Substitutions in an antibody Fv against a biotin attachment protein

The target was the biotin attachment protein from Alphaproteobacteria.

Target sequence: MNMFDIKLTKLGQTMEEGTVTAWFRTVGERFEVGDPLYECETEKALTEVEATRAGILREILVSDGDVVEVGTVIARADEVD

Starting Fv, numbered sequentially along each chain: VH: EVQLVQSGAEVKKPGSSVKVSCKASGGTFSDYDMSWVRQAPGQGLEWMGGIIPIRGTTNYAQKFQGRVTITADESTSTAYMELSSLRSEDTAVYYCARKPPTLVNALYSWGQGTLVTVSS VL: NFMLTQPHSVSESPGKTVTISCTRSSGNEILLSVYWYQQRPGSAPTTVIYRNDKRASGVPDRFSGSIDSSSNSASLTISGLKTEDEADYYCQSRELMKGIFVFGGGTKLTVL

This is the structural model for those sequences.
Amino acid sequence: MNMFDIKLTKLGQTMEEGTVTAWFRTVGERFEVGDPLYECETEKALTEVEATRAGILREILVSDGDVVEVGTVIARADEVD
Amino acid sequence: EVQLVQSGAEVKKPGSSVKVSCKASGGTFSDYDMSWVRQAPGQGLEWMGGIIPIRGTTNYAQKFQGRVTITADESTSTAYMELSSLRSEDTAVYYCARKPPTLVNALYSWGQGTLVTVSS
Amino acid sequence: NFMLTQPHSVSESPGKTVTISCTRSSGNEILLSVYWYQQRPGSAPTTVIYRNDKRASGVPDRFSGSIDSSSNSASLTISGLKTEDEADYYCQSRELMKGIFVFGGGTKLTVL
């Protein structure tokens, strides 16, 4: 079973960083394409980010005390068939 | 259920330092952040800083930058807050508070508080 | 560098509804990710509301939280007020795009 990285998504053309303020799945929970996965705070808004792959959430690697750059690995998940 | 137990009250002289401990029981220590909050007599709550074990980082309120050090020991499930160069206005109850690194179904929990009295 | 402003005190009769406001001091950014804490005399605070409107486990559903972006404020509403609700209430939020948290000044709720 292979793992894949979940990275902070660019949500606007000028976005360079953000904060993950919530996860809508718990560690060990399965998620499907299109499920709300996490909430991201930027300078102006909170935005729900949907999963683009199905998986099982395994690790959360950031906290709402962190401001991280776009492309930062924020979580890891197992692939599902 | 996770509980936070803090070290006992302390009386300190101005210019000295204090180190308060906060032991977590239950749950996995690295699954949550630990914040330190103080409350001077008759006053409101004041956030001092916190540690983020999953990231290995600390954040401090600007007011305390340079005087506060927050650390954690995973092997004993204990967080520490050390405040140096104590002044009389540092007399307060110091709380530790746990929160998850995200808001994943973990409740925020508060320790019982530690009174630190700074007097000459 | 911002402040969260709360009324110093509010009072209301048992069975009634009270609302406690929490307003960001400057109109620069939207007030986001607000938490509410209850502190009874002589006790440590406890969490009532997280992420604006979510109740902490064990908190009665007569407690609710909301955000009003037009006034850049948050509110804690307690309906069916009970004498046991008499406490100090603090809002807390994160300084936008920083890992820094700020508490409001606190509100003393009296139930008469």

All structures and binding changes were computed predictions, not measurements.

In round 1, light-chain M97L had no appreciable effect on predicted binding. Methionine lay against target E17, T42 and E43, and leucine traded T42 for V67, apparently an even exchange. The starting design remained the parent sequence.

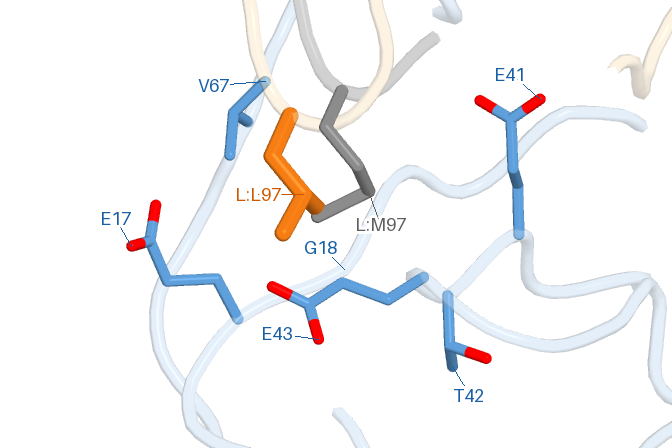
Light-chain M97L near target E17, T42, E43 and V67, with the old side chain gray, the new one orange and target residues blue. These views use one predicted model apiece and draw its polar contacts as dashes; only those that persist from model to model count as bonds in the text.

In round 2, heavy-chain D31Y/P101I with light-chain M97L behaved as an improved binder in the model. Y31 reached target V27, where aspartate had no stable contact. I101 rested on target I60 and S63 and formed a backbone hydrogen bond with W23, plausibly helped by an amide hydrogen that proline lacks. Since M97L alone was neutral, the gain probably involved the heavy-chain pair. All three were carried forward.

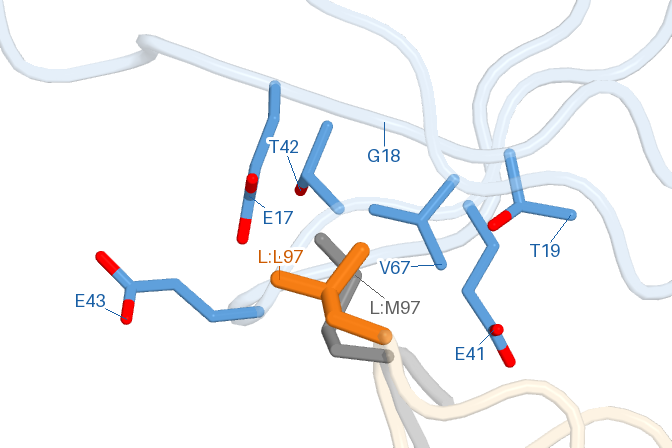
Light-chain M97L near target G18, T42 and E43.

In round 3, light-chain R51Y was predicted to impair binding severely. Arginine had touched target A22 and formed a salt bridge with E39, which neutral tyrosine cannot do. The variant could not be placed reliably on the target and was dropped.

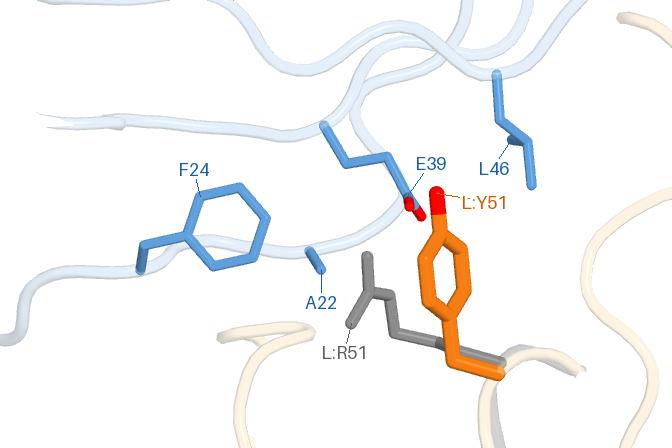
Light-chain R51Y, overlaid on the earlier pose, near target A22 and E39.

In round 4, heavy-chain I54M performed worse than the parent sequence in the prediction. Isoleucine covered target I60, L61 and V62, whereas methionine reached only I60, suggesting a poorer fit to this hydrophobic patch from the loop as it then stood. Isoleucine stayed.

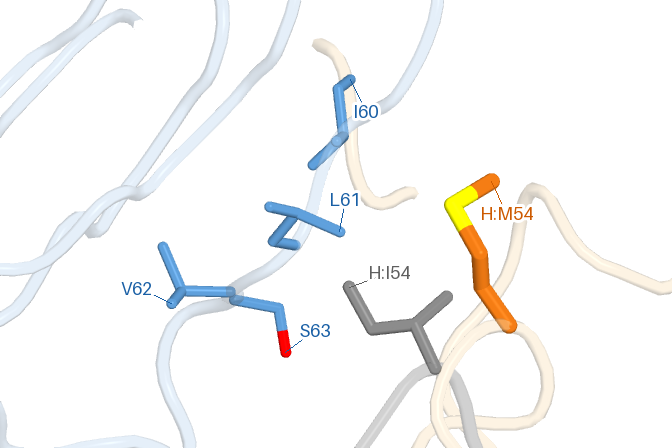
Heavy-chain I54M near target I60, L61 and V62.

Round 5 introduced light-chain I30T/L97V/K98V, and the predicted grip loosened greatly. L97 had sat against target G18, T42 and E43, while I30 and K98 only grazed the target. No reliable complex emerged to show the cause, and the set was discarded.

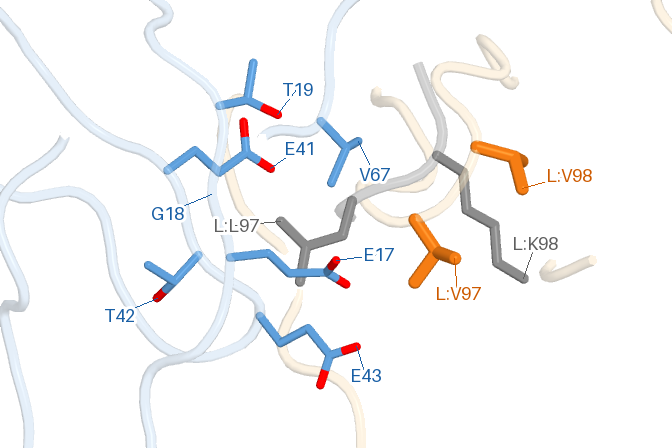
Light-chain L97V/K98V near target G18, T42, E43 and V67.

In round 6, heavy-chain S30K/I52S/L103S improved predicted binding. I52 had leaned on target G65 and D66; the small, polar serine instead hydrogen-bonded to S63, perhaps a better match for that polar loop. S103 lost target A22 but kept F24 and a backbone bond to W23. Position 30 had no lasting contact either way. The three entered the parent sequence together, their contributions unresolved.

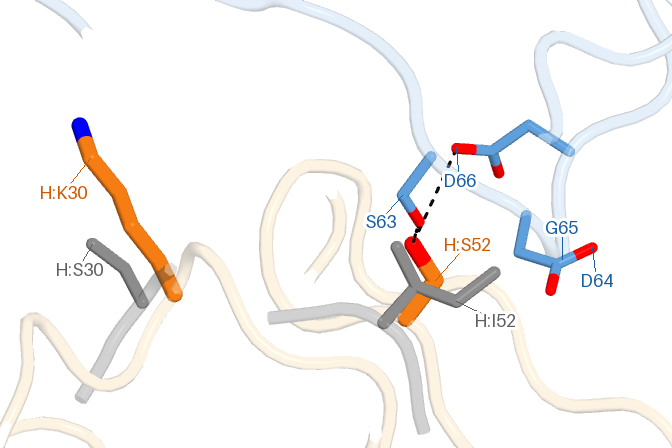
Heavy-chain S30K/I52S with target S63, G65 and D66.

In round 7, heavy-chain D33H behaved as an improved binder in the model. Aspartate had hydrogen-bonded to target S63 and the D64 backbone, but held its negative charge close to that of D64. Histidine simply rested against D64, so relief of repulsion probably outweighed the lost bonds. It was kept.

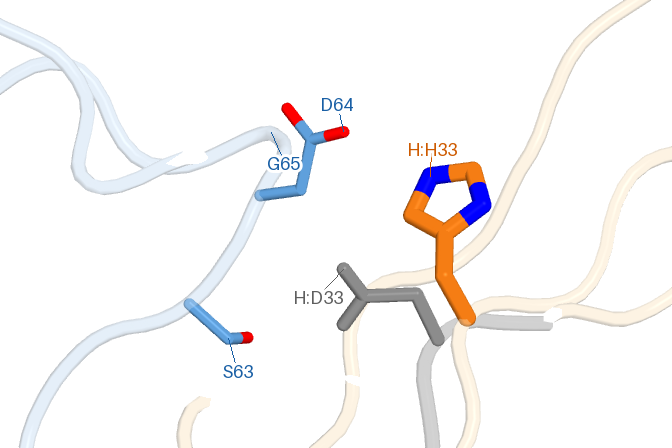
Heavy-chain D33H near target S63 and D64.

In round 8, heavy-chain Y31P with light-chain L32N/R94K was predicted to impair binding greatly. P31 let go of target V27, and N32 of A45 and L46. K94 preserved arginine's salt bridges to target E41 and D64, making the lost nonpolar contacts the likelier cause. None was kept.

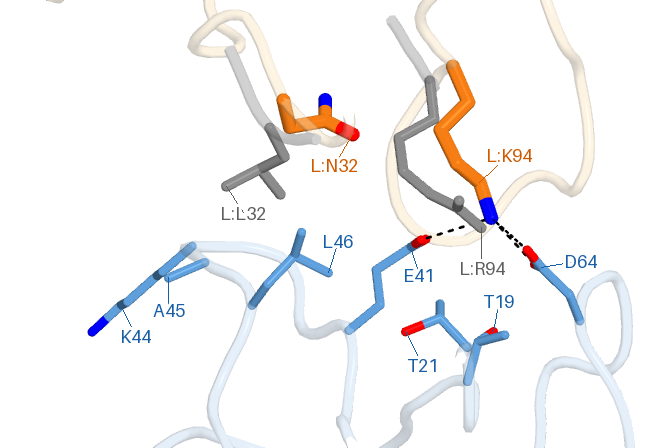
Light-chain L32N/R94K near target E41, A45, L46 and D64.

In round 9, heavy-chain S52I with light-chain R94S/L96H performed far worse than the parent sequence in the prediction. I52 gave up a hydrogen bond to the target D64 backbone, and S94 lost the salt bridges to E41 and D64. H96 exchanged packing against target E41 and E43 for a bond to the E43 backbone. The Fv shifted on the target, and the set was rejected.

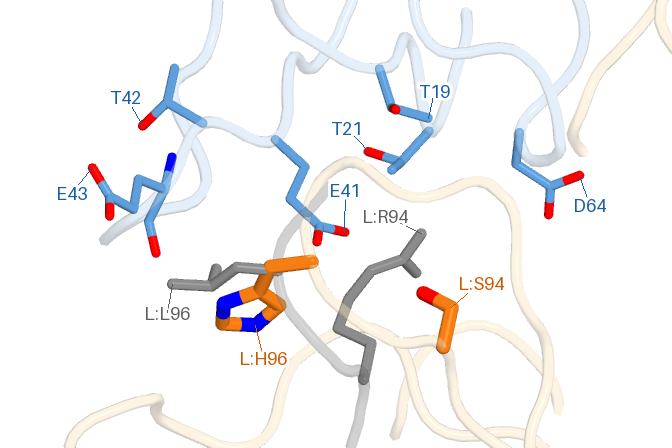
Light-chain R94S/L96H near target E41, E43 and D64.

Round 10 combined heavy-chain R55K with light-chain L32T/L97I, and the modelled grip loosened. K55 stayed against target D66 but lost arginine's hydrogen bond to the L61 backbone. T32 lost target A45, and I97 touched E17 in place of G18. These small changes may have added up, and the parent sequence stood.

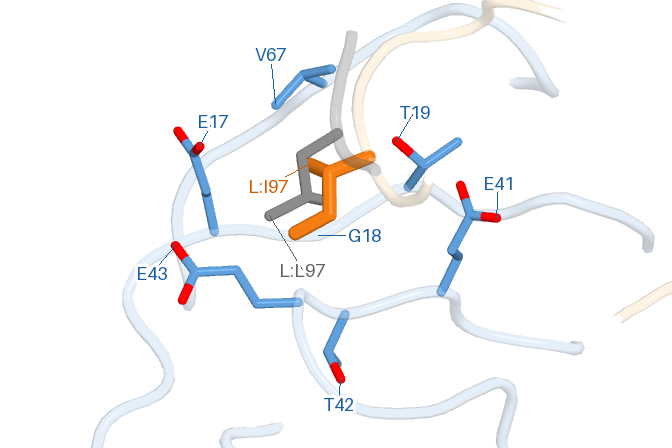
Light-chain L97I near target E17, G18 and E41.

In round 11, heavy-chain R55L/T57R/S103I sharply impaired predicted binding. L55 lost the bond to the target L61 backbone, R57 bonded to the V67 backbone instead of D66, and I103 lost its backbone bond to W23. The Fv moved, and heavy-chain I101 also lost its bond to target W23. The variant was dropped.

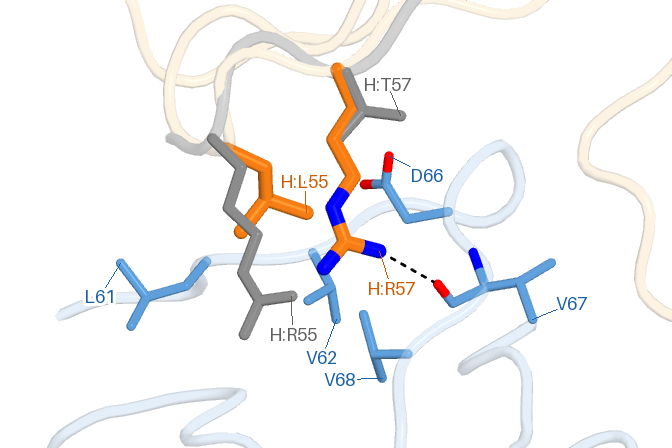
Heavy-chain R55L/T57R near target L61, D66 and V67, with the old binder overlaid on the new pose.

In round 12, heavy-chain S52L with light-chain L32G/R51K behaved as a badly compromised binder in the model. S52 had bonded to the target D64 backbone, L32 had covered A45 and L46, and R51 had paired with E39. Without a trustworthy placement, the loss could not be traced to any one substitution. None was carried forward.

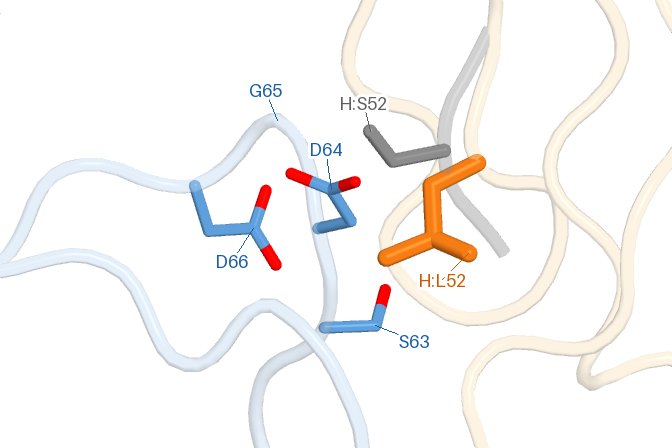
Heavy-chain S52L, overlaid on the earlier pose, near target S63, D64 and D66.

In round 13, heavy-chain P53R with light-chain L96H/F101Y was predicted to impair binding. R53 lost proline's contact with target S63, and H96 left E41 while bonding to the E43 backbone. Y101 added a hydrogen bond to target D64, but the new bonds apparently did not make up for the losses. The parent sequence was unchanged.

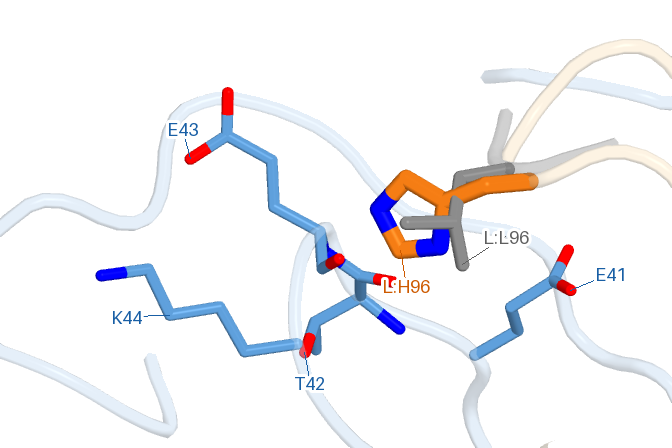
Light-chain L96H near target E41 and E43.

In round 14, heavy-chain P53L/I54M with light-chain L32V performed better than the parent sequence in the prediction. L53 lost target S63 and V32 retained only L46, but heavy-chain S52 now bonded to target S63 and D66, and heavy-chain K99 to the T21 backbone. Unlike in round 4, M54 covered target I60, L61 and V62. Replacing the adjacent proline may have let the loop accommodate methionine, though no variant isolated this. All three were adopted.

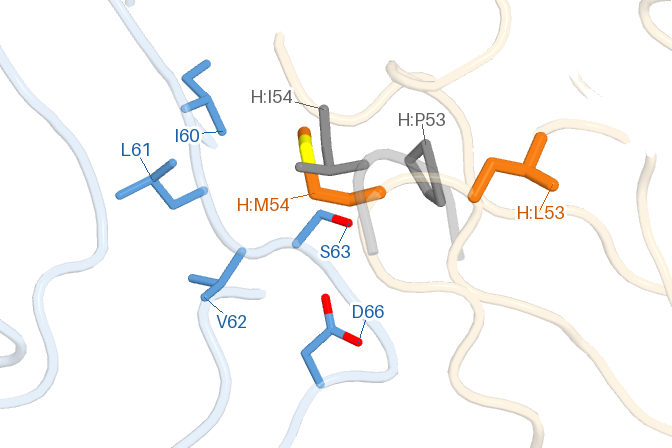
Heavy-chain P53L/I54M near target I60, L61, V62 and S63.

Round 15 introduced heavy-chain R55F, and the predicted grip loosened greatly. Phenylalanine kept target D66 but lost V62, and heavy-chain N59 lost its bond to the target G65 backbone. A flexible, positive side chain probably suited this acidic neighbourhood better than a neutral ring. Arginine stayed.

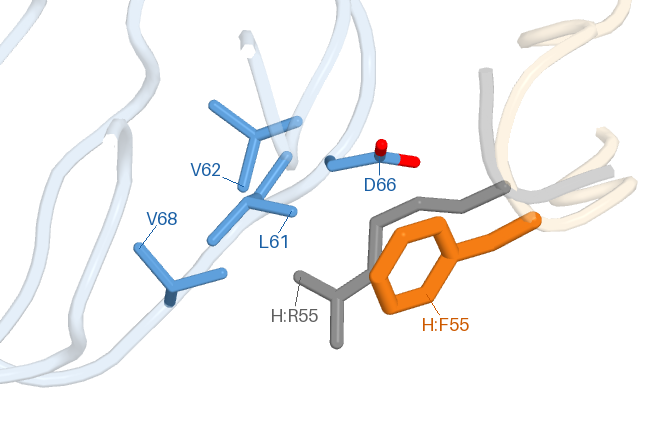
Heavy-chain R55F near target V62 and D66.

In round 16, heavy-chain H33T/M54I with light-chain L97G strongly impaired predicted binding. T33 and I54 touched the same residues as before. G97 kept a backbone bond to target E41 but had no side chain to lay against G18, T42 and E43. Heavy-chain K99 also lost its links to target T21 and D64. Either loss could have contributed, and the set was discarded.

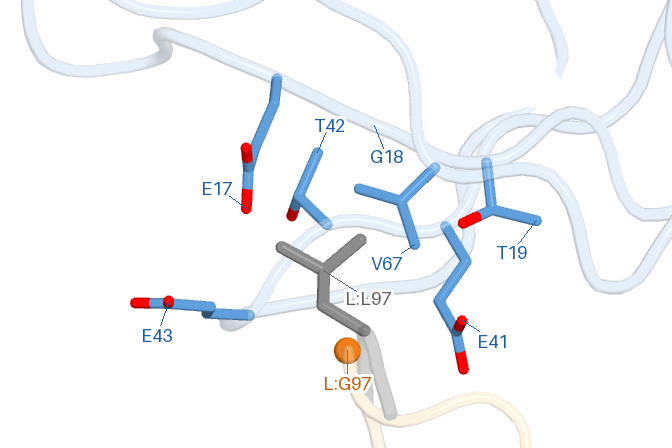
Light-chain L97G near target G18, E41, T42 and E43.

In round 17, light-chain V32Y/L96T/F101H behaved as a compromised binder in the model. Y32 gained a hydrogen bond to target E41, but the shorter T96 lost E41 and K44, holding only E43, and H101 made no stable contact. The reduced packing may have outweighed the new bond. The variant was not kept.

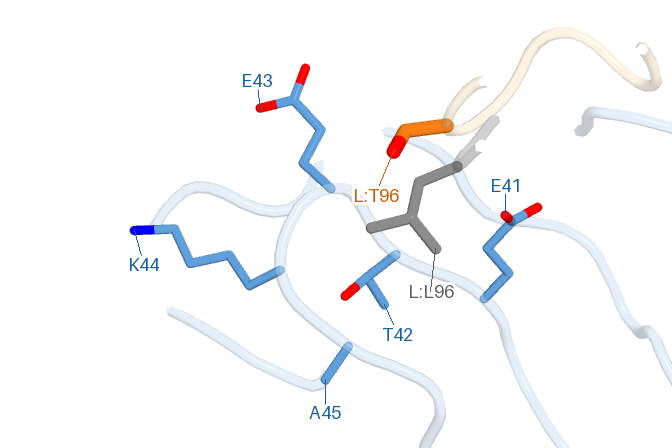
Light-chain L96T near target E41, E43 and K44.

The best design came from round 14 and carried heavy-chain S30K/D31Y/D33H/I52S/P53L/I54M/P101I/L103S and light-chain L32V/M97L. It was predicted to bind far better than the start, with a confidently modelled interface.

Final sequence: VH: EVQLVQSGAEVKKPGSSVKVSCKASGGTFKYYHMSWVRQAPGQGLEWMGGISLMRGTTNYAQKFQGRVTITADESTSTAYMELSSLRSEDTAVYYCARKPITSVNALYSWGQGTLVTVSS VL: NFMLTQPHSVSESPGKTVTISCTRSSGNEILVSVYWYQQRPGSAPTTVIYRNDKRASGVPDRFSGSIDSSSNSASLTISGLKTEDEADYYCQSRELLKGIFVFGGGTKLTVL

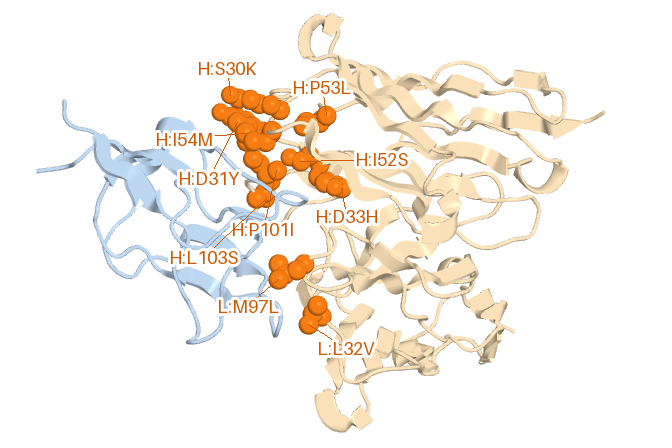
The final complex, with the target pale blue, the binder pale orange and side chains that differ from the start as orange spheres.

Overall, the predictions favored positive side chains facing the target's acids: light-chain R51 at E39, light-chain R94 at E41 and D64, heavy-chain K99 at D64 and heavy-chain R55 beside D66. Along the target's S63 to D66 loop, they preferred histidine to aspartate at heavy-chain 33, and the best design supplied small hydrogen-bonding residues in heavy-chain S52, T57 and N59.

The favored design added aliphatic packing around these polar contacts. Heavy-chain M54, alongside L53, covered target I60 to V62, and heavy-chain I101 met W23 and I60. Light-chain V32 sat on target L46, and light-chain L96 and L97 lay along E41 to K44.

The clearest things to avoid were aromatic replacements for light-chain R51 or heavy-chain R55 and a negative charge beside target D64. Less certainly, since the substitutions came in groups, the predictions also disfavored bulky hydrophobic residues at heavy-chain 52, and polar residues or glycine at light-chain 32, 96 and 97.